# Minibinder design against a KaiB domain-containing protein

The binder covered a largely hydrophobic surface of a KaiB domain-containing protein from Hyphomicrobiales, made up of an exposed strand edge, a loop and parts of the nearby helices. All structures and outcomes here were computed, and none was tested in the laboratory.

Target sequence (possibly one domain of the protein): MMALSNNAEERGCDRHILELYVAGDNLSSRRAIDNLDEIVSRLASRPDDVVVVDVRRDPKAAFSRQIFATPSLVSIRAGRRILIVGDLSDRDAVVERLSL

Starting binder, 92 residues: RKYRIIFFFEDFEGEPSRIVLDIDVNDETGQVTITIRTGKASNIAKALVARAAGELLVEAGLLSEEDYEVIMEIYEEILAEEIREIIRRRRQ

The predicted pose of the binder on its target:
């Protein structure tokens, strides 16, 4: 499991974490991962951490983030948490939403 | 389209709390974005809210039933463990 702790610097309100929750290795999971890679490349600021979490392998992590559908992207920045549901196919909209 | 769903509840200590979902739907693409703000909430309350929210989104055609069911199966196991622990503690 990719550990978020490898990102040791604390920047408080500037820290941006992206967590993509998927269920196994189905088509929608693969599309979400591919779309996330493109989305990250288009963000004005690089996220401090980008991880993919398999809910079947780590169900408590998904529960703690209140995931209720997969795939879902969690963006945590400045104490705000948003959940983007789906395979992230509307990449322009996702980039815009993550830039707010 | 933008929606807000607010779940109001009182926790086991009698303290009021809420979970707020801000839902933004892009009608052209079907993209759904949800912002979740959670006050103090037990794991049971969080699980019940997730179930209610997921069912509403499936009924509205904003979430596939398959995607919702995968998560709820997992959460049912976590919820059952929480209930068993509560019962065990009260019997001691």
């Amino acid at each position: 499991m990719m550990a978020l702790s490898n990102n040791a610097e604390e920047r408080g309100c500037d820290r941006h974490i992206l967590e993509l929750y998927v269920a196994g290795d189905n088509l929608s999971s693969r599309r979400a991962i591919d779309n996330l890679d493109e989305i990250v490349s288009r963000l004005a600021s690089r996220p401090d951490d980008v991880v993919v979490v398999d809910v079947r392998r780590d169900p408590k992590a998904a529960f703690s983030r209140q995931i209720f559908a997969t795939p879902s992207l969690v963006s945590i920045r400045a104490g705000r948490r948003i959940l983007i549901v789906g395979d992230l196919s509307d990449r322009d909209a996702v980039v815009e939403r993550l830039s707010l | 389209r933008k929606y807000r769903i607010i779940f109001f509840f009182e926790d086991f200590e009698g303290e009021p709390s809420r979970i707020v979902l801000d839902i933004d739907v892009n009608d052209e693409t079907g993209q759904v974005t949800i912002t979740i703000r959670t006050g103090k909430a037990s794991n049971i309350a969080k699980a019940l809210v997730a179930r209610a929210a997921g069912e509403l989104l499936v009924e509205a055609g904003l979430l596939s039933e398959e995607d919702y069911e995968v998560i709820m199966e997992i959460y049912e196991e976590i919820l059952a463990e929480e209930i068993r622990e509560i019962i065990r503690r009260r019997r001691q």

The binder's third strand paired with the target strand at Leu83 and Val85, while its first and second helices lay against the target's Phe63 and Phe68. All mutations were in the binder. Each design was made from and compared with the current lead, initially the starting binder.

## 1. T33E + K46I

Thr33, in the binder's third strand, rested against target Arg97, and Lys46, in the first helix, grazed target Gln66. The pair was predicted to bind more weakly.

Glu33 formed a salt bridge with Arg97 and Ile46 settled against Gln66, but binder Thr38 lost its hydrogen bond to Gln66 and binder Thr35 left target Ile82. These losses may have outweighed the new charge pair.

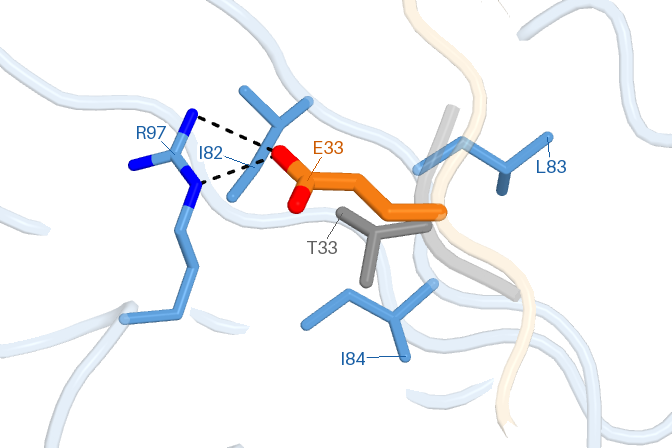
T33E beside target Ile82, Leu83, Ile84 and Arg97, with the old side chain in gray, the new one in orange and target residues in blue. These views use one predicted model apiece and draw its polar contacts as dashes; some don't hold up in repeat predictions, and the text doesn't count them.

## 2. K46I

This design changed only Lys46, with its light touch on target Gln66. Computed binding went down.

Ile46 again met Gln66, and binder Thr38 again lost its hydrogen bond there. A branched hydrocarbon may disturb that polar contact, and K46I could account for the previous result without any harm from Glu33.

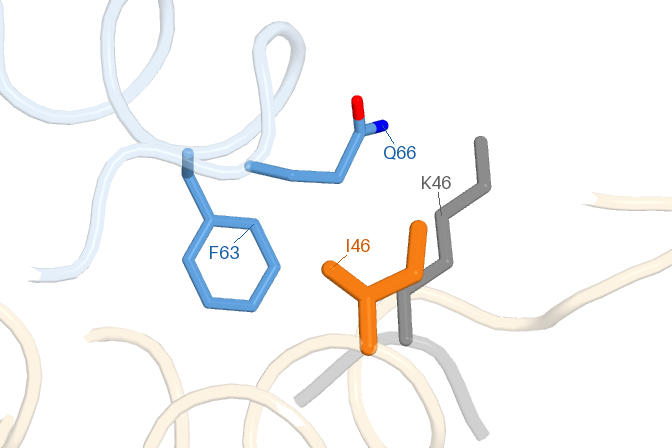
K46I with target Phe63 and Gln66.

## 3. V32N + T33V

In the binder's third strand, Val32 made a backbone hydrogen bond with target Val85, and Thr33 touched target Arg97. Predicted affinity decreased.

Asn32 lost that bond, and Val33 only brushed target Ile84, Asp90 and Ala93. Binder Ile34 now bonded to Val85, while binder Thr29 left Asp90. The strand appeared to have slipped, perhaps because asparagine favors strands less than valine does.

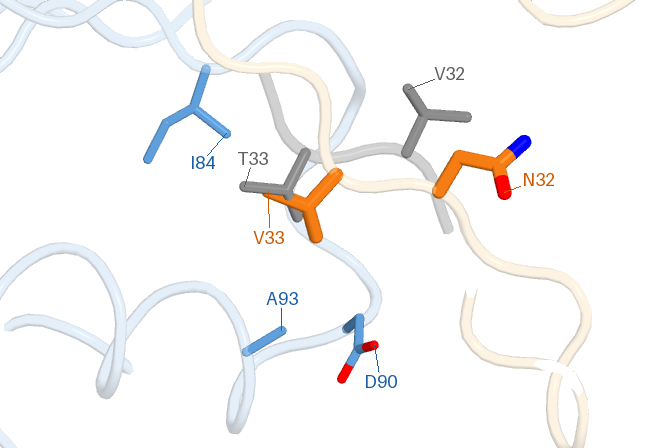
V32N + T33V near target Ile84, Asp90 and Ala93, with the old binder overlaid on the new pose.

## 4. Q31R + T35N + A47N + L57I

On the binder strand, Gln31 touched target Ile84 and hydrogen-bonded to the Val85 backbone, while Thr35 touched Ile82 and bonded to Arg97. In the first helix, Ala47 met target Phe63 and Leu57 met Phe68. The result was a large predicted loss.

The binder could not be placed reliably, so no new contacts could be read. Arg31 may have been repelled by target Arg97, but no mutation was isolated.

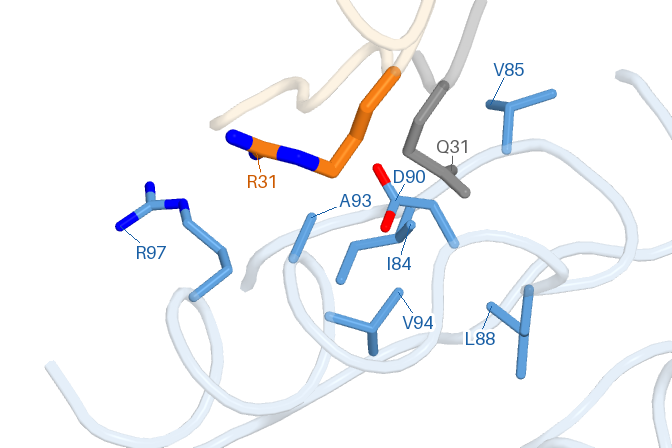
Q31R among target Ile84, Val85, Asp90, Ala93 and Arg97.

## 5. Q31R + N43Q + A53V + L57V

Gln31, beside target Ile84 and Val85, changed along with three first-helix residues: Asn43, which touched target Phe63, and Ala53 and Leu57, which touched Phe68. Computed binding fell sharply.

Again there was no trustworthy pose. This design and the previous one both introduced Arg31 and replaced Leu57 with a beta-branched residue, which suits helices less well. Either could have contributed.

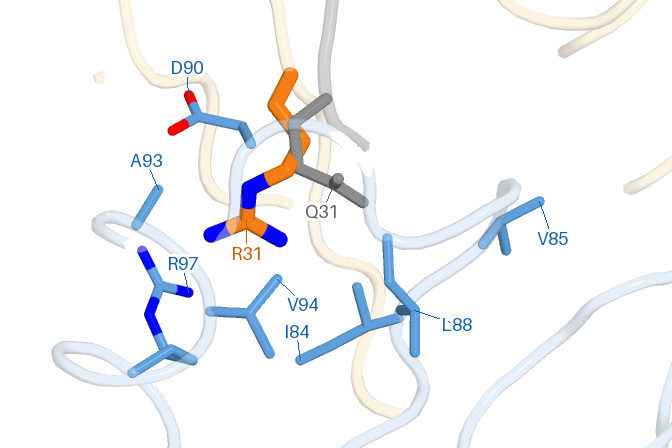
Q31R with target Ile84, Val85, Ala93, Val94 and Arg97.

## 6. T29E + E81Q

Binder loop residue Thr29 touched and hydrogen-bonded to target Asp90, whereas Glu81, in the second helix, had no consistent partner. The combination was expected to hurt badly.

The binder's position became uncertain. Glu29 would bring a negative charge next to Asp90, a plausible cause, although E81Q could not be excluded.

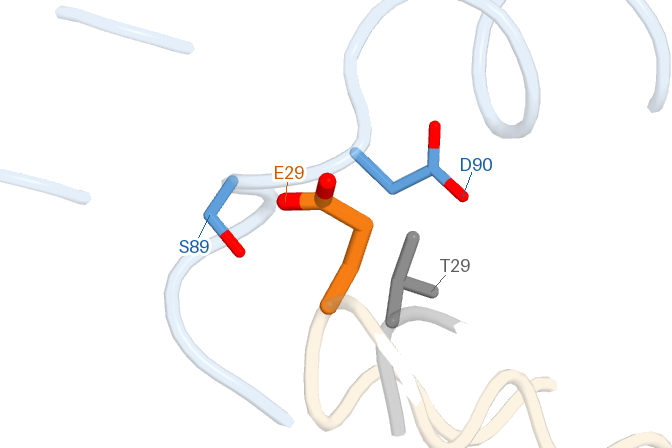
T29E beside target Ser89 and Asp90.

## 7. T33E + I34V + L63Y + V70T

On the binder strand, Thr33 touched target Arg97, and Ile34 touched Phe68, Leu83 and Val85. Binder Leu63, in a loop, met target Ala69, and binder Val70, in the second helix, skimmed Ala23 and Arg56. The design was predicted to bind more tightly and became the current lead, carrying all four mutations forward.

Glu33 formed a salt bridge with Arg97 and reached Ile82. Val34 kept the backbone bond to Leu83 but left Val85, and the new threonine only grazed Arg56. Tyr63 stayed on Ala69, reached target Thr70 and hydrogen-bonded to its backbone. The added polar contacts may have outweighed the hydrogen bonds lost by binder Thr29 and Gln31, though the credit could not be divided.

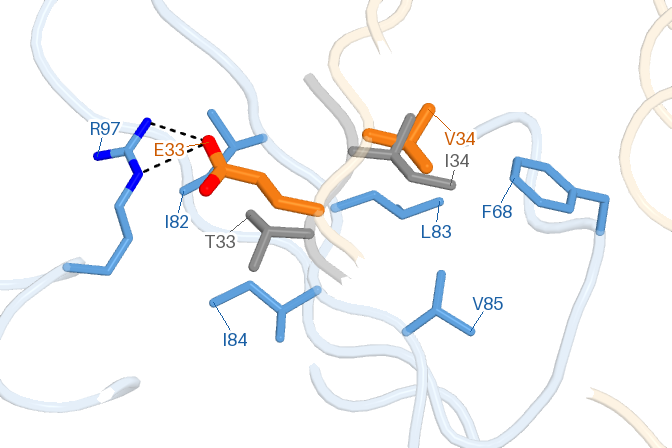
I34V + T33E with target Phe68, Ile82, Leu83, Val85 and Arg97.

## 8. I71L

In the current lead, Ile71 of the second helix touched target Phe68 and Thr70. Predicted affinity increased, and Leu71 was kept.

The leucine contacted target Val55, Ile67, Phe68 and Ala69, and binder Ala50 regained contact with Phe68. Leucine branches farther from the backbone than isoleucine, which probably suited both the helix and this hydrophobic patch.

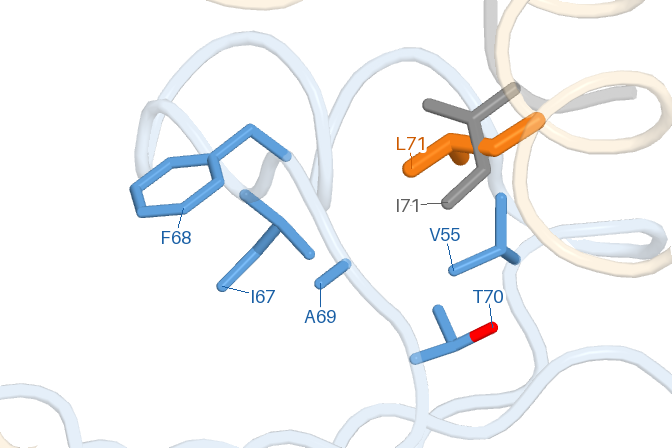
I71L with target Val55, Ile67, Phe68, Ala69 and Thr70.

## 9. Q31L + A53L

Binder Gln31 now touched only target Ile84, and Ala53, in the first helix, lay against Phe68. The pair gave a predicted gain, and both mutations entered the current lead.

Leu31 reached across target Ile84, Ala93 and Arg97, whereas Leu53 hardly met Phe68. Covering nonpolar surface between the target's strand and helix was a plausible benefit of Leu31, but it was not tested alone.

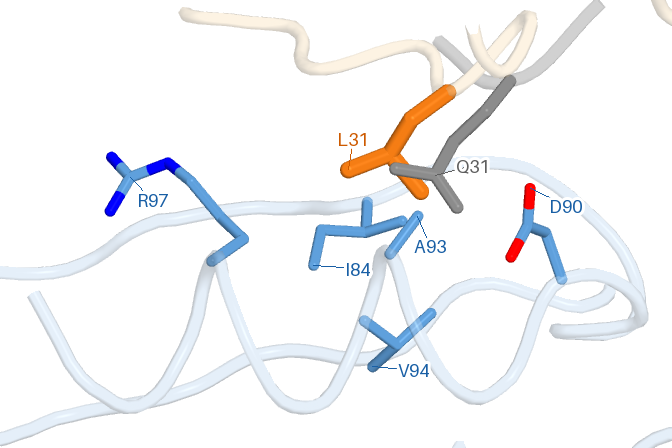
Q31L with target Ile84, Ala93, Val94 and Arg97.

## 10. A50V + I78L

Ala50, in the first helix, touched target Phe68, and Ile78, in the second, lay across Pro59, Lys60 and Phe63. These mutations were expected to hurt.

Val50 added contact with target Gln66, but Leu78 lost Pro59. Binder Thr38 lost its hydrogen bond to Gln66, and binder Val32 and Val34 stopped packing against Val85. Crowding at position 50 or a poorer fit at 78 may have shifted the interface.

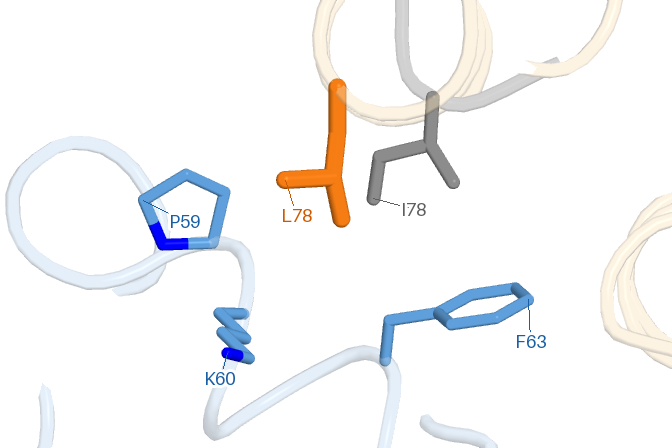
I78L with target Pro59, Lys60 and Phe63, with the old binder superimposed on the new pose.

## 11. V32L + E33T + L57V + Y75K

Binder Val32 and Leu57 touched target Val85, and Glu33 met Ile82 and paired with Arg97. Tyr75, in the second helix, contacted target Val55, Pro59, Ala62 and Phe63 and hydrogen-bonded to the backbones of Phe63 and Ile67. Predicted affinity dropped steeply.

No dependable pose emerged. Replacing a well-enclosed aromatic ring with charged lysine was a likely cause, but the salt bridge and both Val85 partners had changed too.

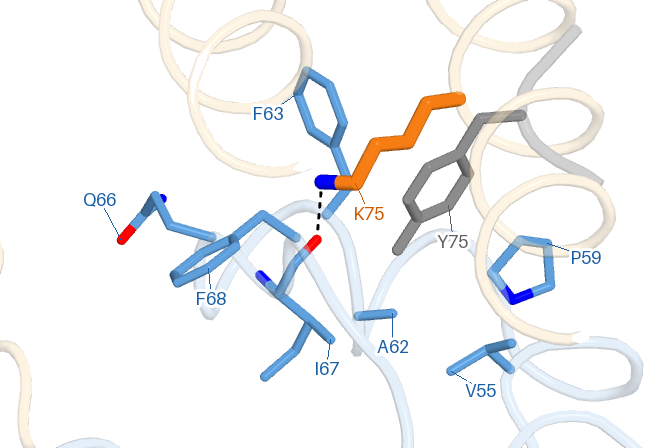
Y75K among target Val55, Pro59, Ala62, Phe63 and Ile67.

## 12. V32W + K46L

Binder Val32 touched target Val85 and bonded to its backbone, while Lys46 now rested on target Phe63. This design was predicted to bind much more weakly.

Trp32 kept the backbone bond but lost the packing, and binder Val34 and Leu57 also left Val85. Leu46 touched Phe63 and Gln66. Tryptophan may have been too bulky, though a hydrophobic residue at 46 had already brought a predicted loss on its own.

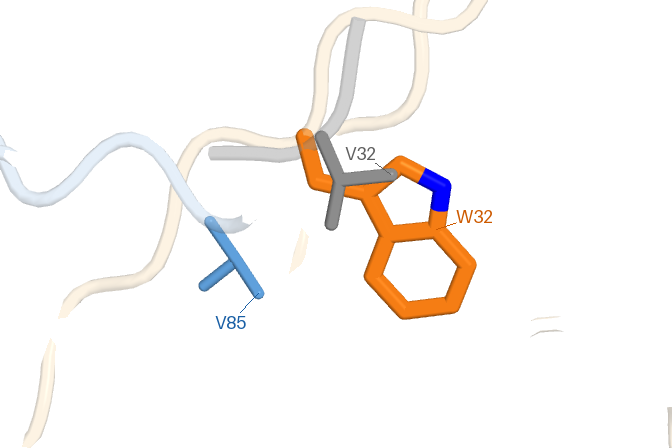
V32W beside target Val85.

## 13. V32E + I36F + A47W + E81Y

On the binder strand, Val32 paired with target Val85, and Ile36 touched Gln66 and Phe68. In the helices, Ala47 met target Phe63, and Glu81 by now had a salt bridge with Lys60. Computed binding went far down.

Glu32 lost the backbone bond and only skimmed the target strand. Phe36 and Trp47 found no new partners, and Tyr81 had no steady contact. A charge at the hydrophobic strand edge and the missing salt bridge could both have mattered.

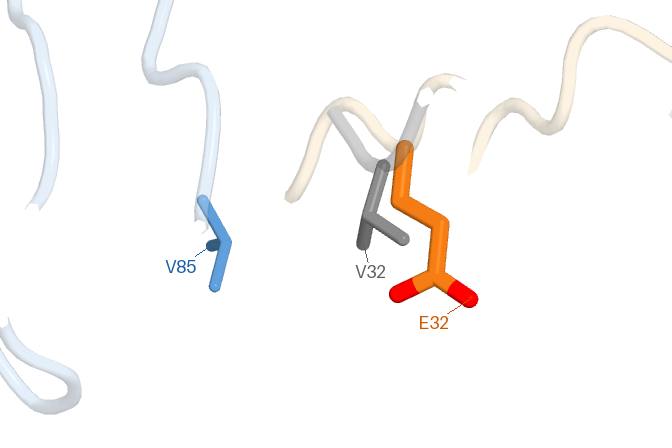
V32E beside target Val85.

## 14. L53F

Leu53, in the binder's first helix, made only glancing contact with target Phe68. Predicted affinity was essentially unchanged, and the current lead kept leucine.

Phe53 contacted both Phe68 and Val85, while binder Val34 and Leu57 lost Val85. The ring seemed to trade one set of contacts for another.

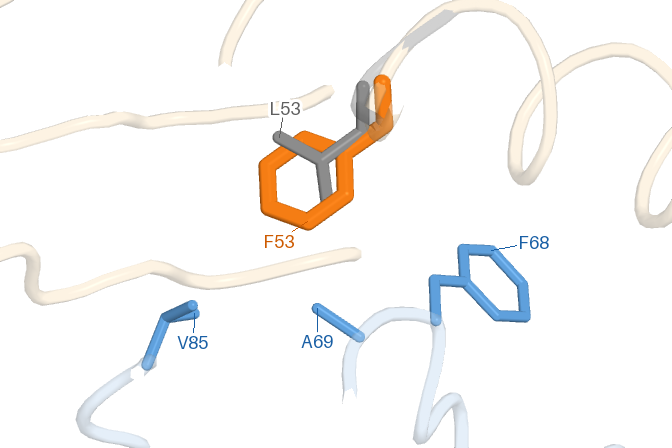
L53F with target Phe68, Ala69 and Val85.

## 15. Y63E

Binder loop residue Tyr63 touched target Ala69 and hydrogen-bonded to the backbone of target Thr70. Glutamate brought a large predicted loss.

Glu63 kept both interactions, so its own contacts did not explain the result. Elsewhere, binder Val34 and Leu57 left target Val85, and binder Thr38 lost its bond to Gln66. The ring may have helped hold the interface in position.

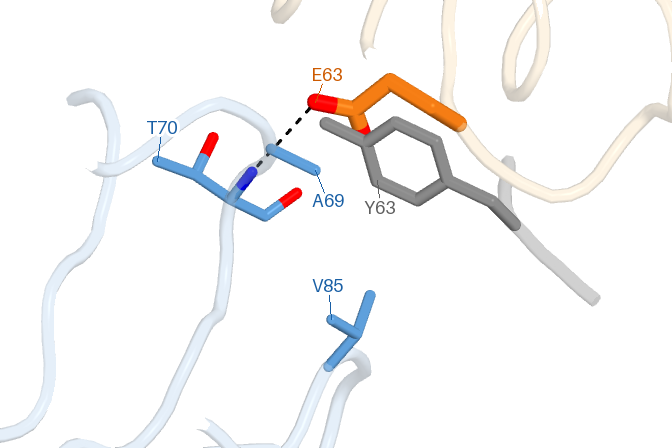
Y63E with target Ala69, Thr70 and Val85.

## 16. Y63V

The same tyrosine, beside target Ala69 and Thr70, became valine. This was expected to hurt greatly.

Val63 still touched Ala69 but made no hydrogen bond, and packing around target Val85 again loosened. Since neither a hydrogen-bonding side chain nor a small hydrophobic one could replace it, tyrosine's size and shape probably mattered.

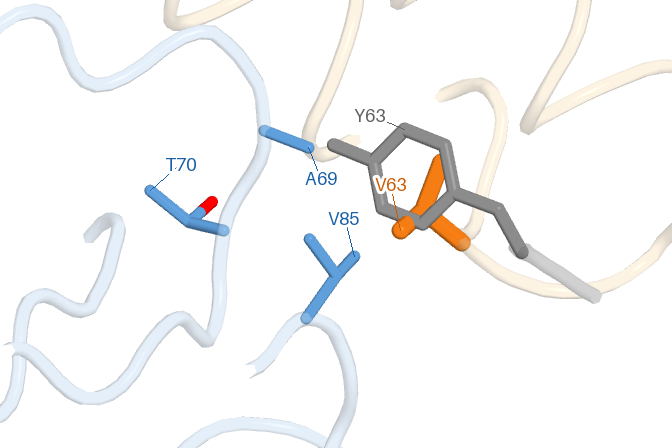
Y63V with target Ala69, Thr70 and Val85.

## 17. D67F

Asp67, in the binder's second helix, hydrogen-bonded to target Ser28. Computed binding went down sharply.

The variant had no reliable pose. Phenylalanine cannot make that bond and was probably too large and nonpolar for the site.

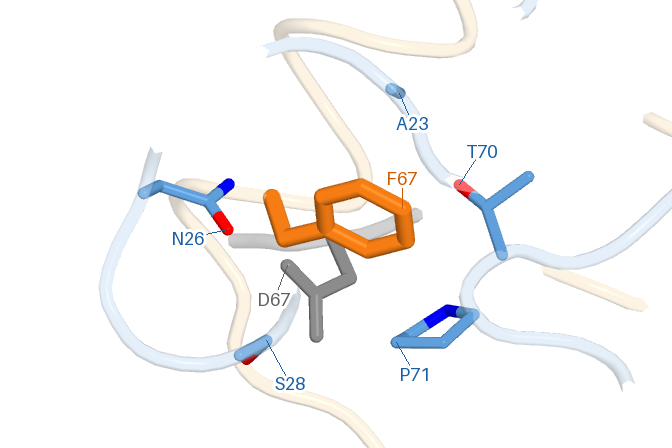
D67F near target Asn26, Ser28, Thr70 and Pro71, with the variant overlaid on the earlier design's pose.

## The best design

Design 9 was the best overall, carrying Q31L + T33E + I34V + A53L + L63Y + V70T + I71L. It was predicted to bind much more tightly than the starting binder, with a confidently modelled interface.

Final sequence: RKYRIIFFFEDFEGEPSRIVLDIDVNDETGLVEVTIRTGKASNIAKALVARALGELLVEAGLYSEEDYETLMEIYEEILAEEIREIIRRRRQ

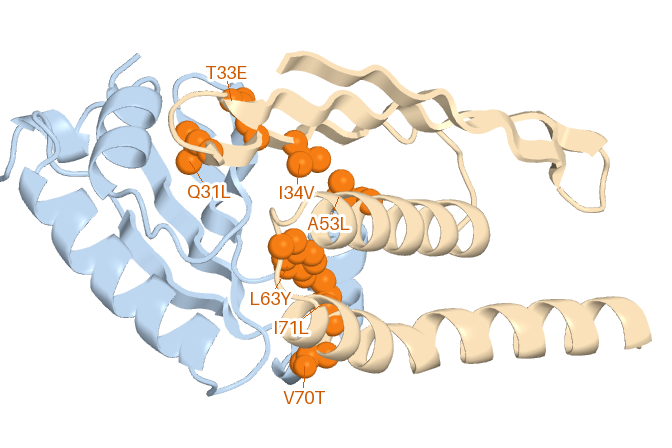
The final complex, with the target in pale blue, the binder in pale orange and the side chains that differ from the start as orange spheres.

## What this target wants from a binder

The predictions favored a strand paired with target Leu83 and Val85 through binder Val34 and Val32, flanked by hydrophobic Leu31 over Ile84 and Ala93 and acidic Glu33 facing Arg97. Along the target's Val55 to Thr70 stretch, they favored nonpolar and aromatic side chains. Single mutations supported binder Leu71 and Tyr63, while Tyr75, Ile74, Ile78 and the small Ala47 and Ala50 were supported mainly by their contacts. The polar anchors were binder Asp67 to target Ser28, Thr38 to Gln66 and Glu81 to Lys60, with only Asp67 tested alone.

The predictions disfavored isoleucine at binder position 46, glutamate or valine at 63 and phenylalanine at 67, and a larger ring at 53 added nothing. Replacing Val32 or Tyr75, shortening or beta-branching Leu57, and placing like charges near target Asp90 or Arg97 also accompanied predicted losses, but only in combination with other mutations.